The starting design was a 91-residue minibinder that lay with its first two helices against a mostly helical surface of the HTH-type transcriptional activator Mta, from Bacillota.

Target sequence: MGMKVKEVAELIGVSIQTLHHYDQIGLLTPQETTDSGYRLYSEENLEQLQQILFFKELDFSLKEIKEIINSPSFNRREALLLQKKMLIEKRNRVDKMIETIDR

Starting design: PTEDEMRFIIERFLLEARDFRRAVKASRLPQGEKEEADEVAREALIAVIKEPANFSSEELLEAARLFQRAQREGTSESAAAAVRYARRIMQ

In silico complex, binder last:
């Protein structure tokens, strides 16, 4: 079951242009392209997109991200767990800021 | 350290190394020092991401501490100390 590019952009918070660019440079290739040319993104594609954004937050270039993700030594599961922890901590910091405003 | 503790330590290292690279780029350090500091920090980030098991918690914590100190102090000496240590743990 795949998601169209507009749905992915809205869900993840990236532009459609960004998703097209990632496809063009081979960084994130949608699982399927329909006969009419629409891109369909799989769950694995969404995980990879989140990994790309994780490395972008660490100021890696797209070329570096492509090299890291495609490296045989890259531990995908460990990287996803690190990203989850960092996202939870970021959420907690935002929640604390909101609590301060509500006082 | 537990797996969760190790992940926390790795996260701190990654963020401090990134912030160090940002601080170096914005600094008035001589261009050669800026280029060296950026290259070493980038290499350290990649090495830890690719194979975190090659690094002890103590190495990652000390590297993070030195990167943070360099950001806070903004001197050639503090940046050089962080760079020397990062090189040492990468072997």

On binder helix 1, Arg7, Ile10, Glu11 and Leu15 faced the target stretch from Glu78 to Glu89, while Leu14, Arg18 and Arg22 met target Glu57, Leu58 and Asp59. On helix 2, Leu45, Ile46 and Ile49 gathered around target Phe60, and Arg42 paired with target Glu64. Nothing was measured in the lab: structures were predicted, and each effect was judged from the computed interface. Every mutant was built on and compared with the best design so far, called the reference.

Arg21Ile replaced a helix 1 arginine that only grazed target Leu58 and Asp59. The modelled interface deteriorated, and the starting design remained the reference. The mutant could not be placed on the target with confidence, so there were no new contacts to interpret. A positive charge near Asp59 may have mattered more than the light contact suggested.

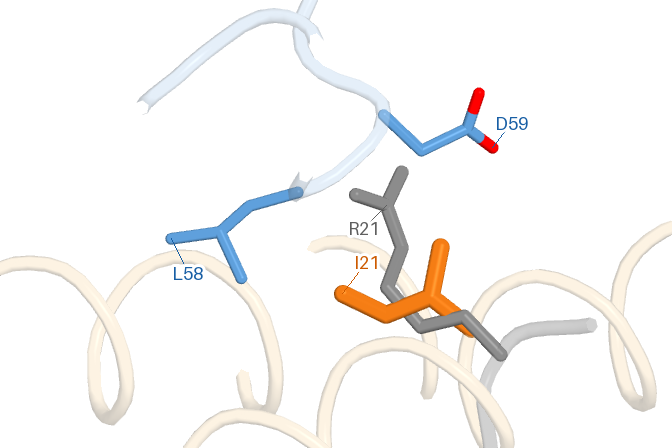
Arg21Ile beside target Leu58 and Asp59, with the old side chain in gray, the new one in orange and target residues in blue. The close-ups each come from a single predicted structure, whose polar contacts are dashed; a bond that most other predictions lack is treated as absent in the text.

Leu45Met+Glu51His changed a helix 2 leucine resting on target Phe60 and a loop glutamate with no lasting target contact. Predicted affinity was higher, and this mutant became the reference. Met45 reached target Leu58 as well as Phe60, while His51 brushed target Ser73. The flexible methionine may have fitted the hydrophobic patch better, or removing a negative charge may have suited this acidic surface, but neither edit was tested alone.

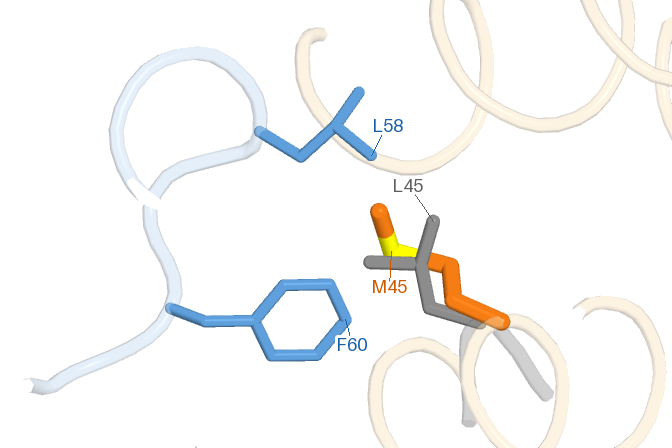
Leu45Met with target Leu58 and Phe60.

Arg42Met removed the helix 2 arginine that formed a salt bridge with target Glu64. The prediction was essentially unchanged, and the edit was not kept. Met42 lay against target Phe60 and Glu64, while binder Met45 lost touch with target Leu58. The new packing may have offset the missing charge pair, or that pair may have contributed little.

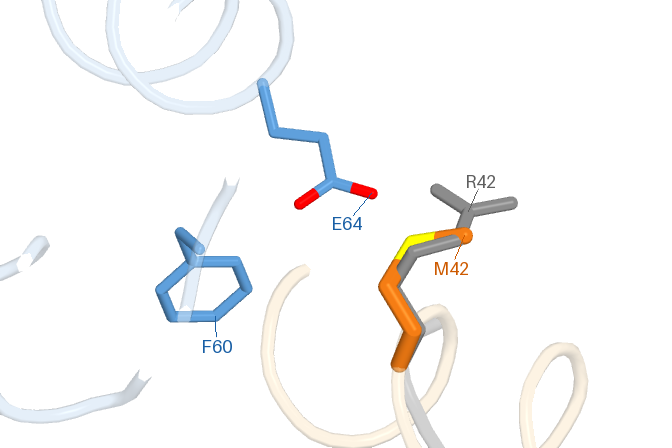
Arg42Met with target Phe60 and Glu64.

Ile10Tyr+Arg21Ile altered two helix 1 residues, the isoleucine packed against target Leu82 and the arginine skimming target Leu58 and Asp59. The result was a predicted loss, so the reference stood. Tyr10 still met Leu82, Ile21 had no consistent partner, and binder Arg42 gained a hydrogen bond to the backbone of Asp59. Since Arg21Ile had already been unfavorable alone, the loss could not be pinned on the tyrosine.

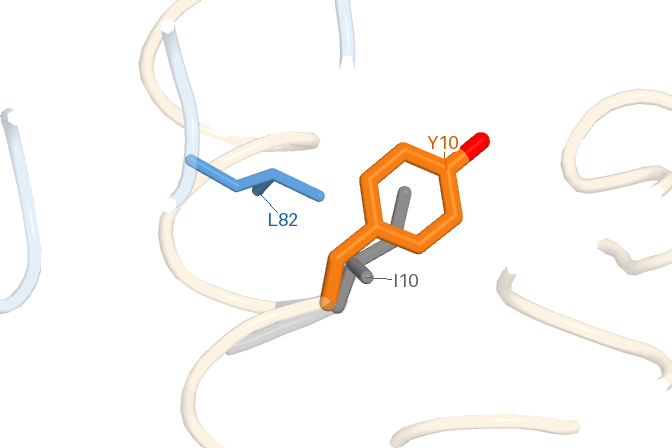
Ile10Tyr next to target Leu82.

Arg18Leu replaced a helix 1 arginine that held target Glu57 by both a salt bridge and a backbone hydrogen bond, while lying across target Leu58 and Asp59. This mutant was expected to be a weaker binder and was set aside. Leu18 kept the packing but neither polar bond, and binder Leu14 came away from Leu58. New hydrogen bonds from binder Arg21 to the backbone of Leu58 and Asp59 apparently did not compensate, which suggested that position 18 needed arginine's charged tip as well as its bulk.

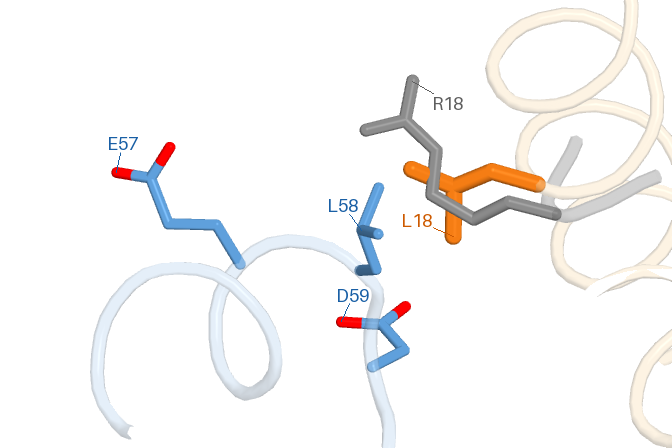
Arg18Leu with target Glu57, Leu58 and Asp59.

Lys50Leu changed a lysine at the end of helix 2 that made only glancing contact with target Ile68, Ser71 and Ser73. The modelled interface improved greatly, and the edit was carried forward. Leu50 settled against the target loop at Ser71, Ser73 and Phe74. Elsewhere, binder Arg42 added packing on target Glu64, and Met45 lost its contact with target Leu58. Leucine probably suited the site because it could be buried beside an aromatic ring without the cost of stripping water from a charge.

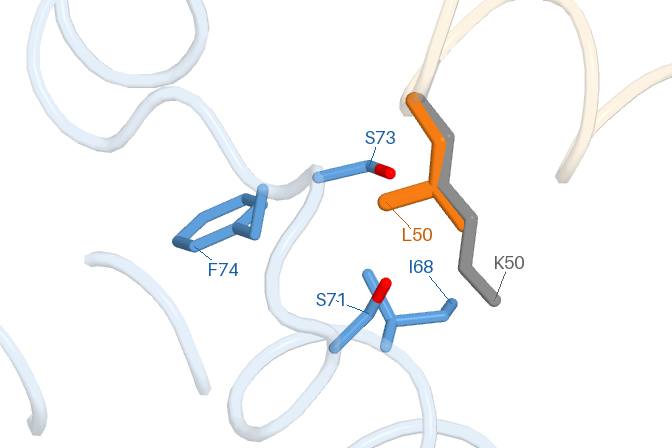
Lys50Leu among target Ile68, Ser71, Ser73 and Phe74.

Arg7Leu took out a helix 1 arginine that formed a salt bridge with target Glu78 and ran along target Leu81 and Leu82. Predicted affinity was lower, and the reference was retained. Leu7 touched only target Lys85. Arginine had probably done two jobs, covering the leucines with its aliphatic stem and reaching the glutamate with its tip, and the shorter side chain did neither.

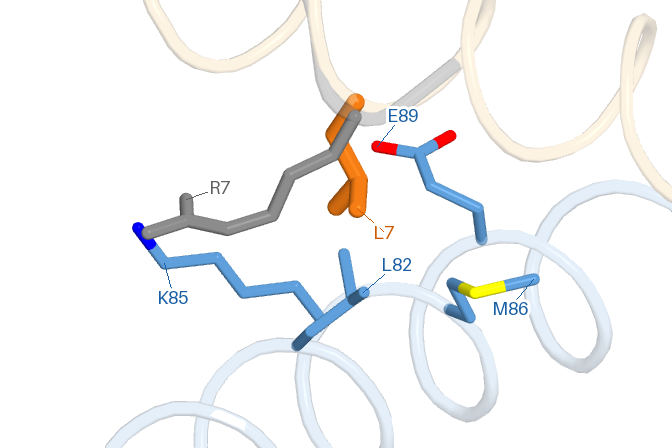
Arg7Leu with target Leu82, Lys85, Met86 and Glu89, the old binder superimposed on the new pose.

Phe8Asn put a small polar residue in place of a helix 1 ring that leaned on target Lys85. The modelled interface was about as good as before, and Phe8 stayed. Asn8 both packed against Lys85 and hydrogen-bonded to it, and binder Arg7 also came into contact with that lysine. The aromatic ring thus appeared dispensable.

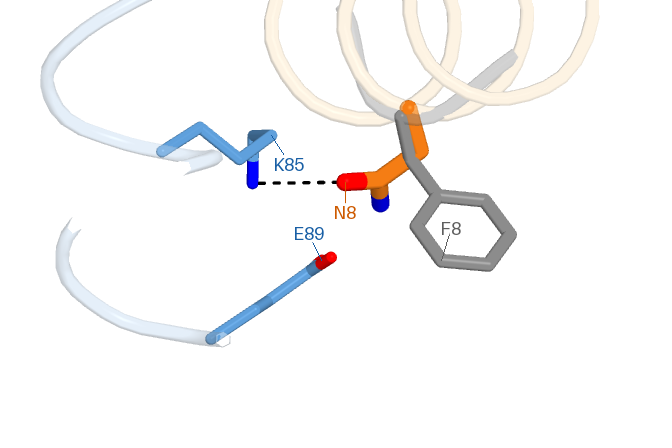
Phe8Asn near target Lys85 and Glu89.

Arg7Ile substituted a branched hydrophobic residue for the arginine spanning target Glu78, Leu81 and Leu82. It brought a predicted loss and was dropped. Ile7 sat on target Lys85 and Met86 instead. Salt bridges appeared from binder Glu3 to Lys85 and from binder Arg21 to target Glu64, while binder Leu15 and Leu50 lost target Met86 and Ser73, respectively. As with leucine, the new contacts seemed a poor exchange for those of arginine.

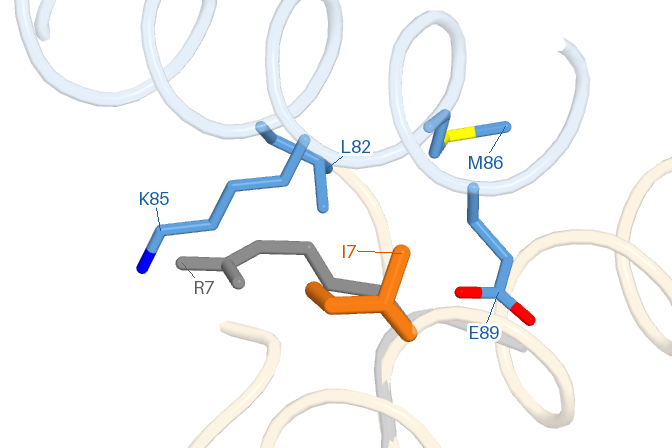
Arg7Ile with target Leu82, Lys85, Met86 and Glu89, the old binder overlaid on the new pose.

Asp4Tyr+Arg21His changed two lightly engaged helix 1 residues, the aspartate just reaching target Lys85 and the arginine brushing target Asp59, Phe60 and Glu64. The modelled interface deteriorated sharply, and neither edit was kept. Tyr4 made no stable contact, His21 rested on Asp59, and binder Arg42 picked up Phe60. These contacts did not explain so large a drop. Each edit removed a charge complementary to the nearby target surface, but their effects could not be separated.

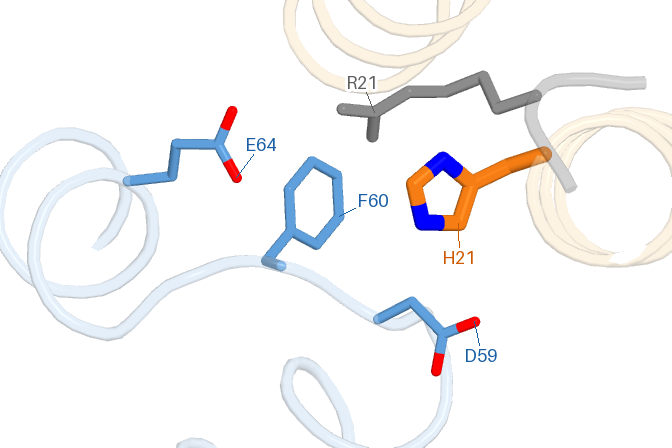
Arg21His with target Asp59, Phe60 and Glu64.

Arg7Ala cut the side chain that contacted target Glu78, Leu81 and Leu82 back to a methyl group. The predicted loss was large, and Arg7 was retained. Ala7 met only target Lys85. All three replacements had given up the salt bridge and the packing on both leucines, and alanine may have fared worst because it offered the least surface in return.

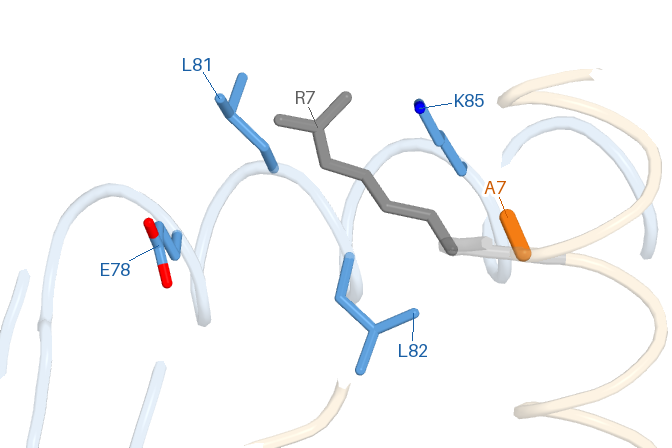
Arg7Ala with target Glu78, Leu81, Leu82 and Lys85.

Phe8Trp enlarged the ring that lay on target Lys85. Predicted affinity held roughly level, leaving the reference in place. Trp8 packed against the same lysine and found no further partner. Taken with Phe8Asn, this suggested a position fairly indifferent to size and polarity.

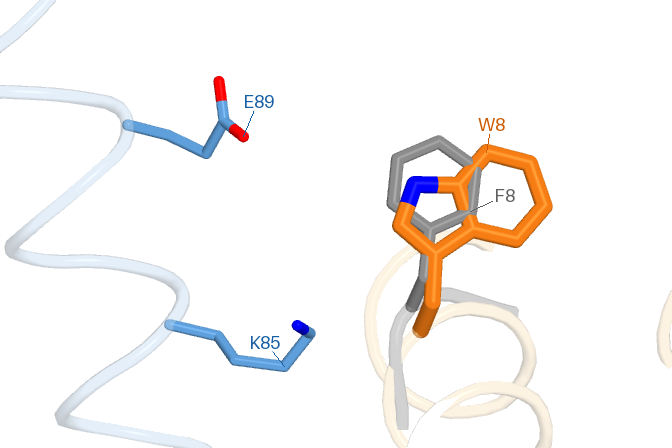
Phe8Trp near target Lys85 and Glu89.

Ile49Lys introduced a charge where a helix 2 isoleucine sat against target Phe55 and Phe60. The mutant was expected to be a much weaker binder and was discarded. No reliable bound arrangement emerged. The likely cause was that lysine removed close hydrophobic packing and would have had to bury its charge among nonpolar side chains.

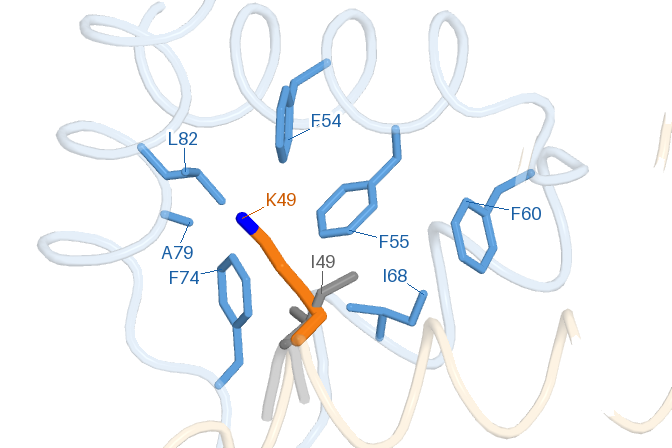
Ile49Lys with target Phe54, Phe55, Phe60, Ile68, Phe74, Ala79 and Leu82.

Glu11Leu replaced a helix 1 glutamate that touched target Met86 and lay close to target Glu89. A predicted gain followed, making this mutant the reference. Leu11 packed against target Lys85 and Met86, and binder Asp4 formed a salt bridge with Lys85, although binder Leu15 lost contact with Met86. The edit probably relieved repulsion between the two glutamates while giving the methionine a nonpolar neighbor.

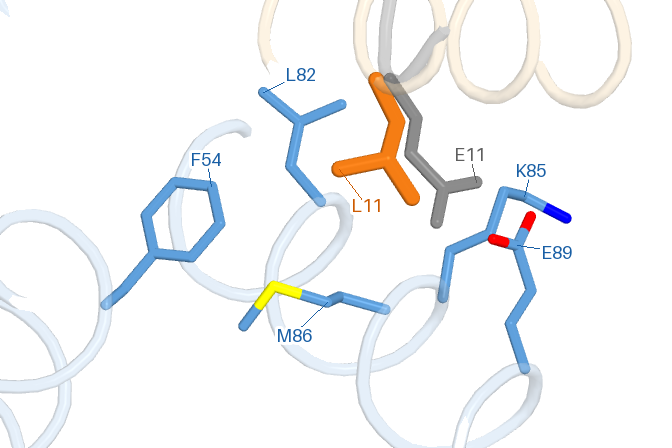
Glu11Leu with target Phe54, Leu82, Lys85, Met86 and Glu89.

Arg28Asp reversed the charge of a binder loop residue that had no persistent contact with the target. It made no clear difference to the prediction and was not adopted. Asp28 likewise stayed clear of the target, presumably too far away for its charge to matter.

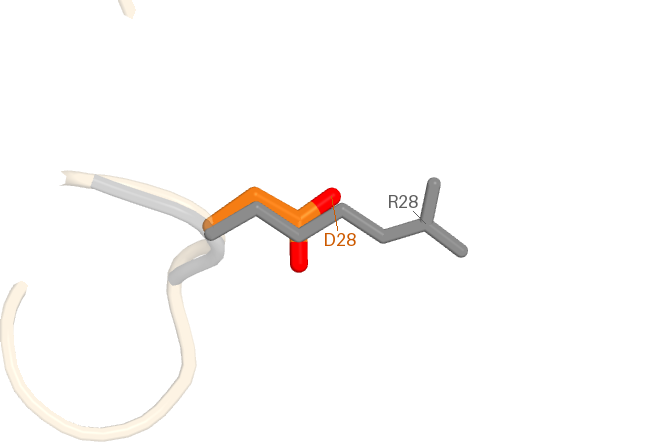
Arg28Asp, with no target residue near enough to be drawn.

Arg42Asn+Ile46Leu changed two helix 2 residues, the arginine that packed and paired with target Glu64 and the isoleucine on target Phe60 and Ile68. The modelled interface came out much the same, and the reference was kept. Asn42 hydrogen-bonded to Glu64 and Leu46 preserved both hydrophobic contacts, while binder Ile49 lost target Phe74. Each replacement seemed able to cover its predecessor's role, though opposing effects could have cancelled.

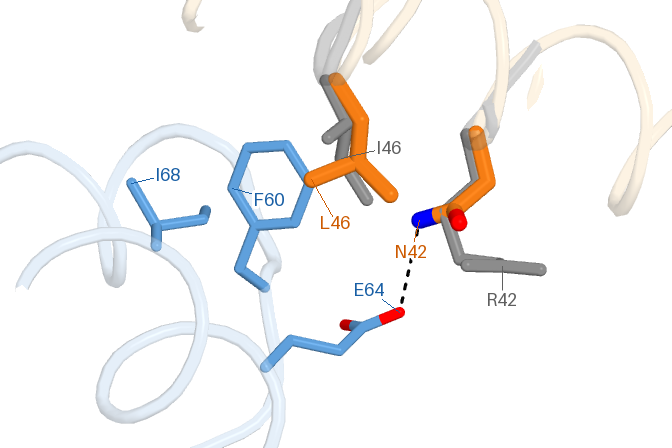
Arg42Asn+Ile46Leu with target Phe60, Glu64 and Ile68.

The best design of the series carried Glu11Leu+Leu45Met+Lys50Leu+Glu51His. Its interface was predicted with confidence, and it was expected to be a much stronger binder than the starting design.

Final design: PTEDEMRFIILRFLLEARDFRRAVKASRLPQGEKEEADEVAREAMIAVILHPANFSSEELLEAARLFQRAQREGTSESAAAAVRYARRIMQ

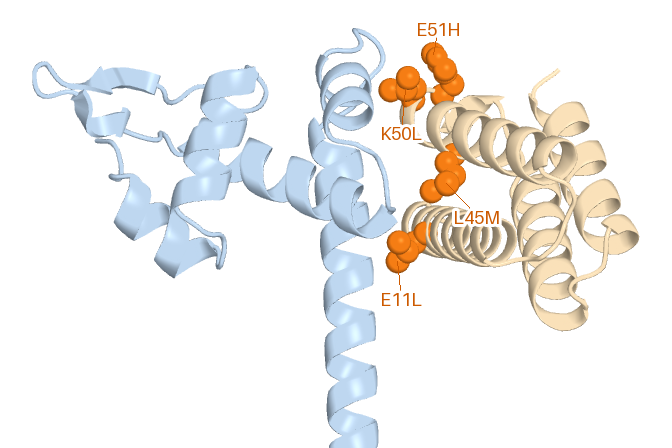
The whole final complex, with the target in pale blue, the binder in pale orange and the side chains that differ from the start as orange spheres.

Overall, the predictions favored a hydrophobic center bordered by arginines facing the target's acidic residues. On binder helix 2, they favored nonpolar side chains at Ile49, against target Phe55, Phe60 and Phe74, and at Leu50, against the target loop from Ser71 to Phe74. Binder Met45 and Ile46 completed the cover of Phe60, although the gain with Met45 was never separated from His51. On helix 1, they favored leucine over glutamate at position 11, beside target Met86 and Glu89, and long, positive side chains at Arg7 and Arg18, which both packed and reached target Glu78 and Glu57, respectively.

Binder positions 8, 28, 42 and 46 tolerated the replacements tried. The predictions argued against a charge at position 49, lysine at 50, an acid at 11, and shorter nonpolar residues at 7 or 18. They also favored keeping Arg21 despite its sparse contacts, since every mutant lacking it showed a predicted loss.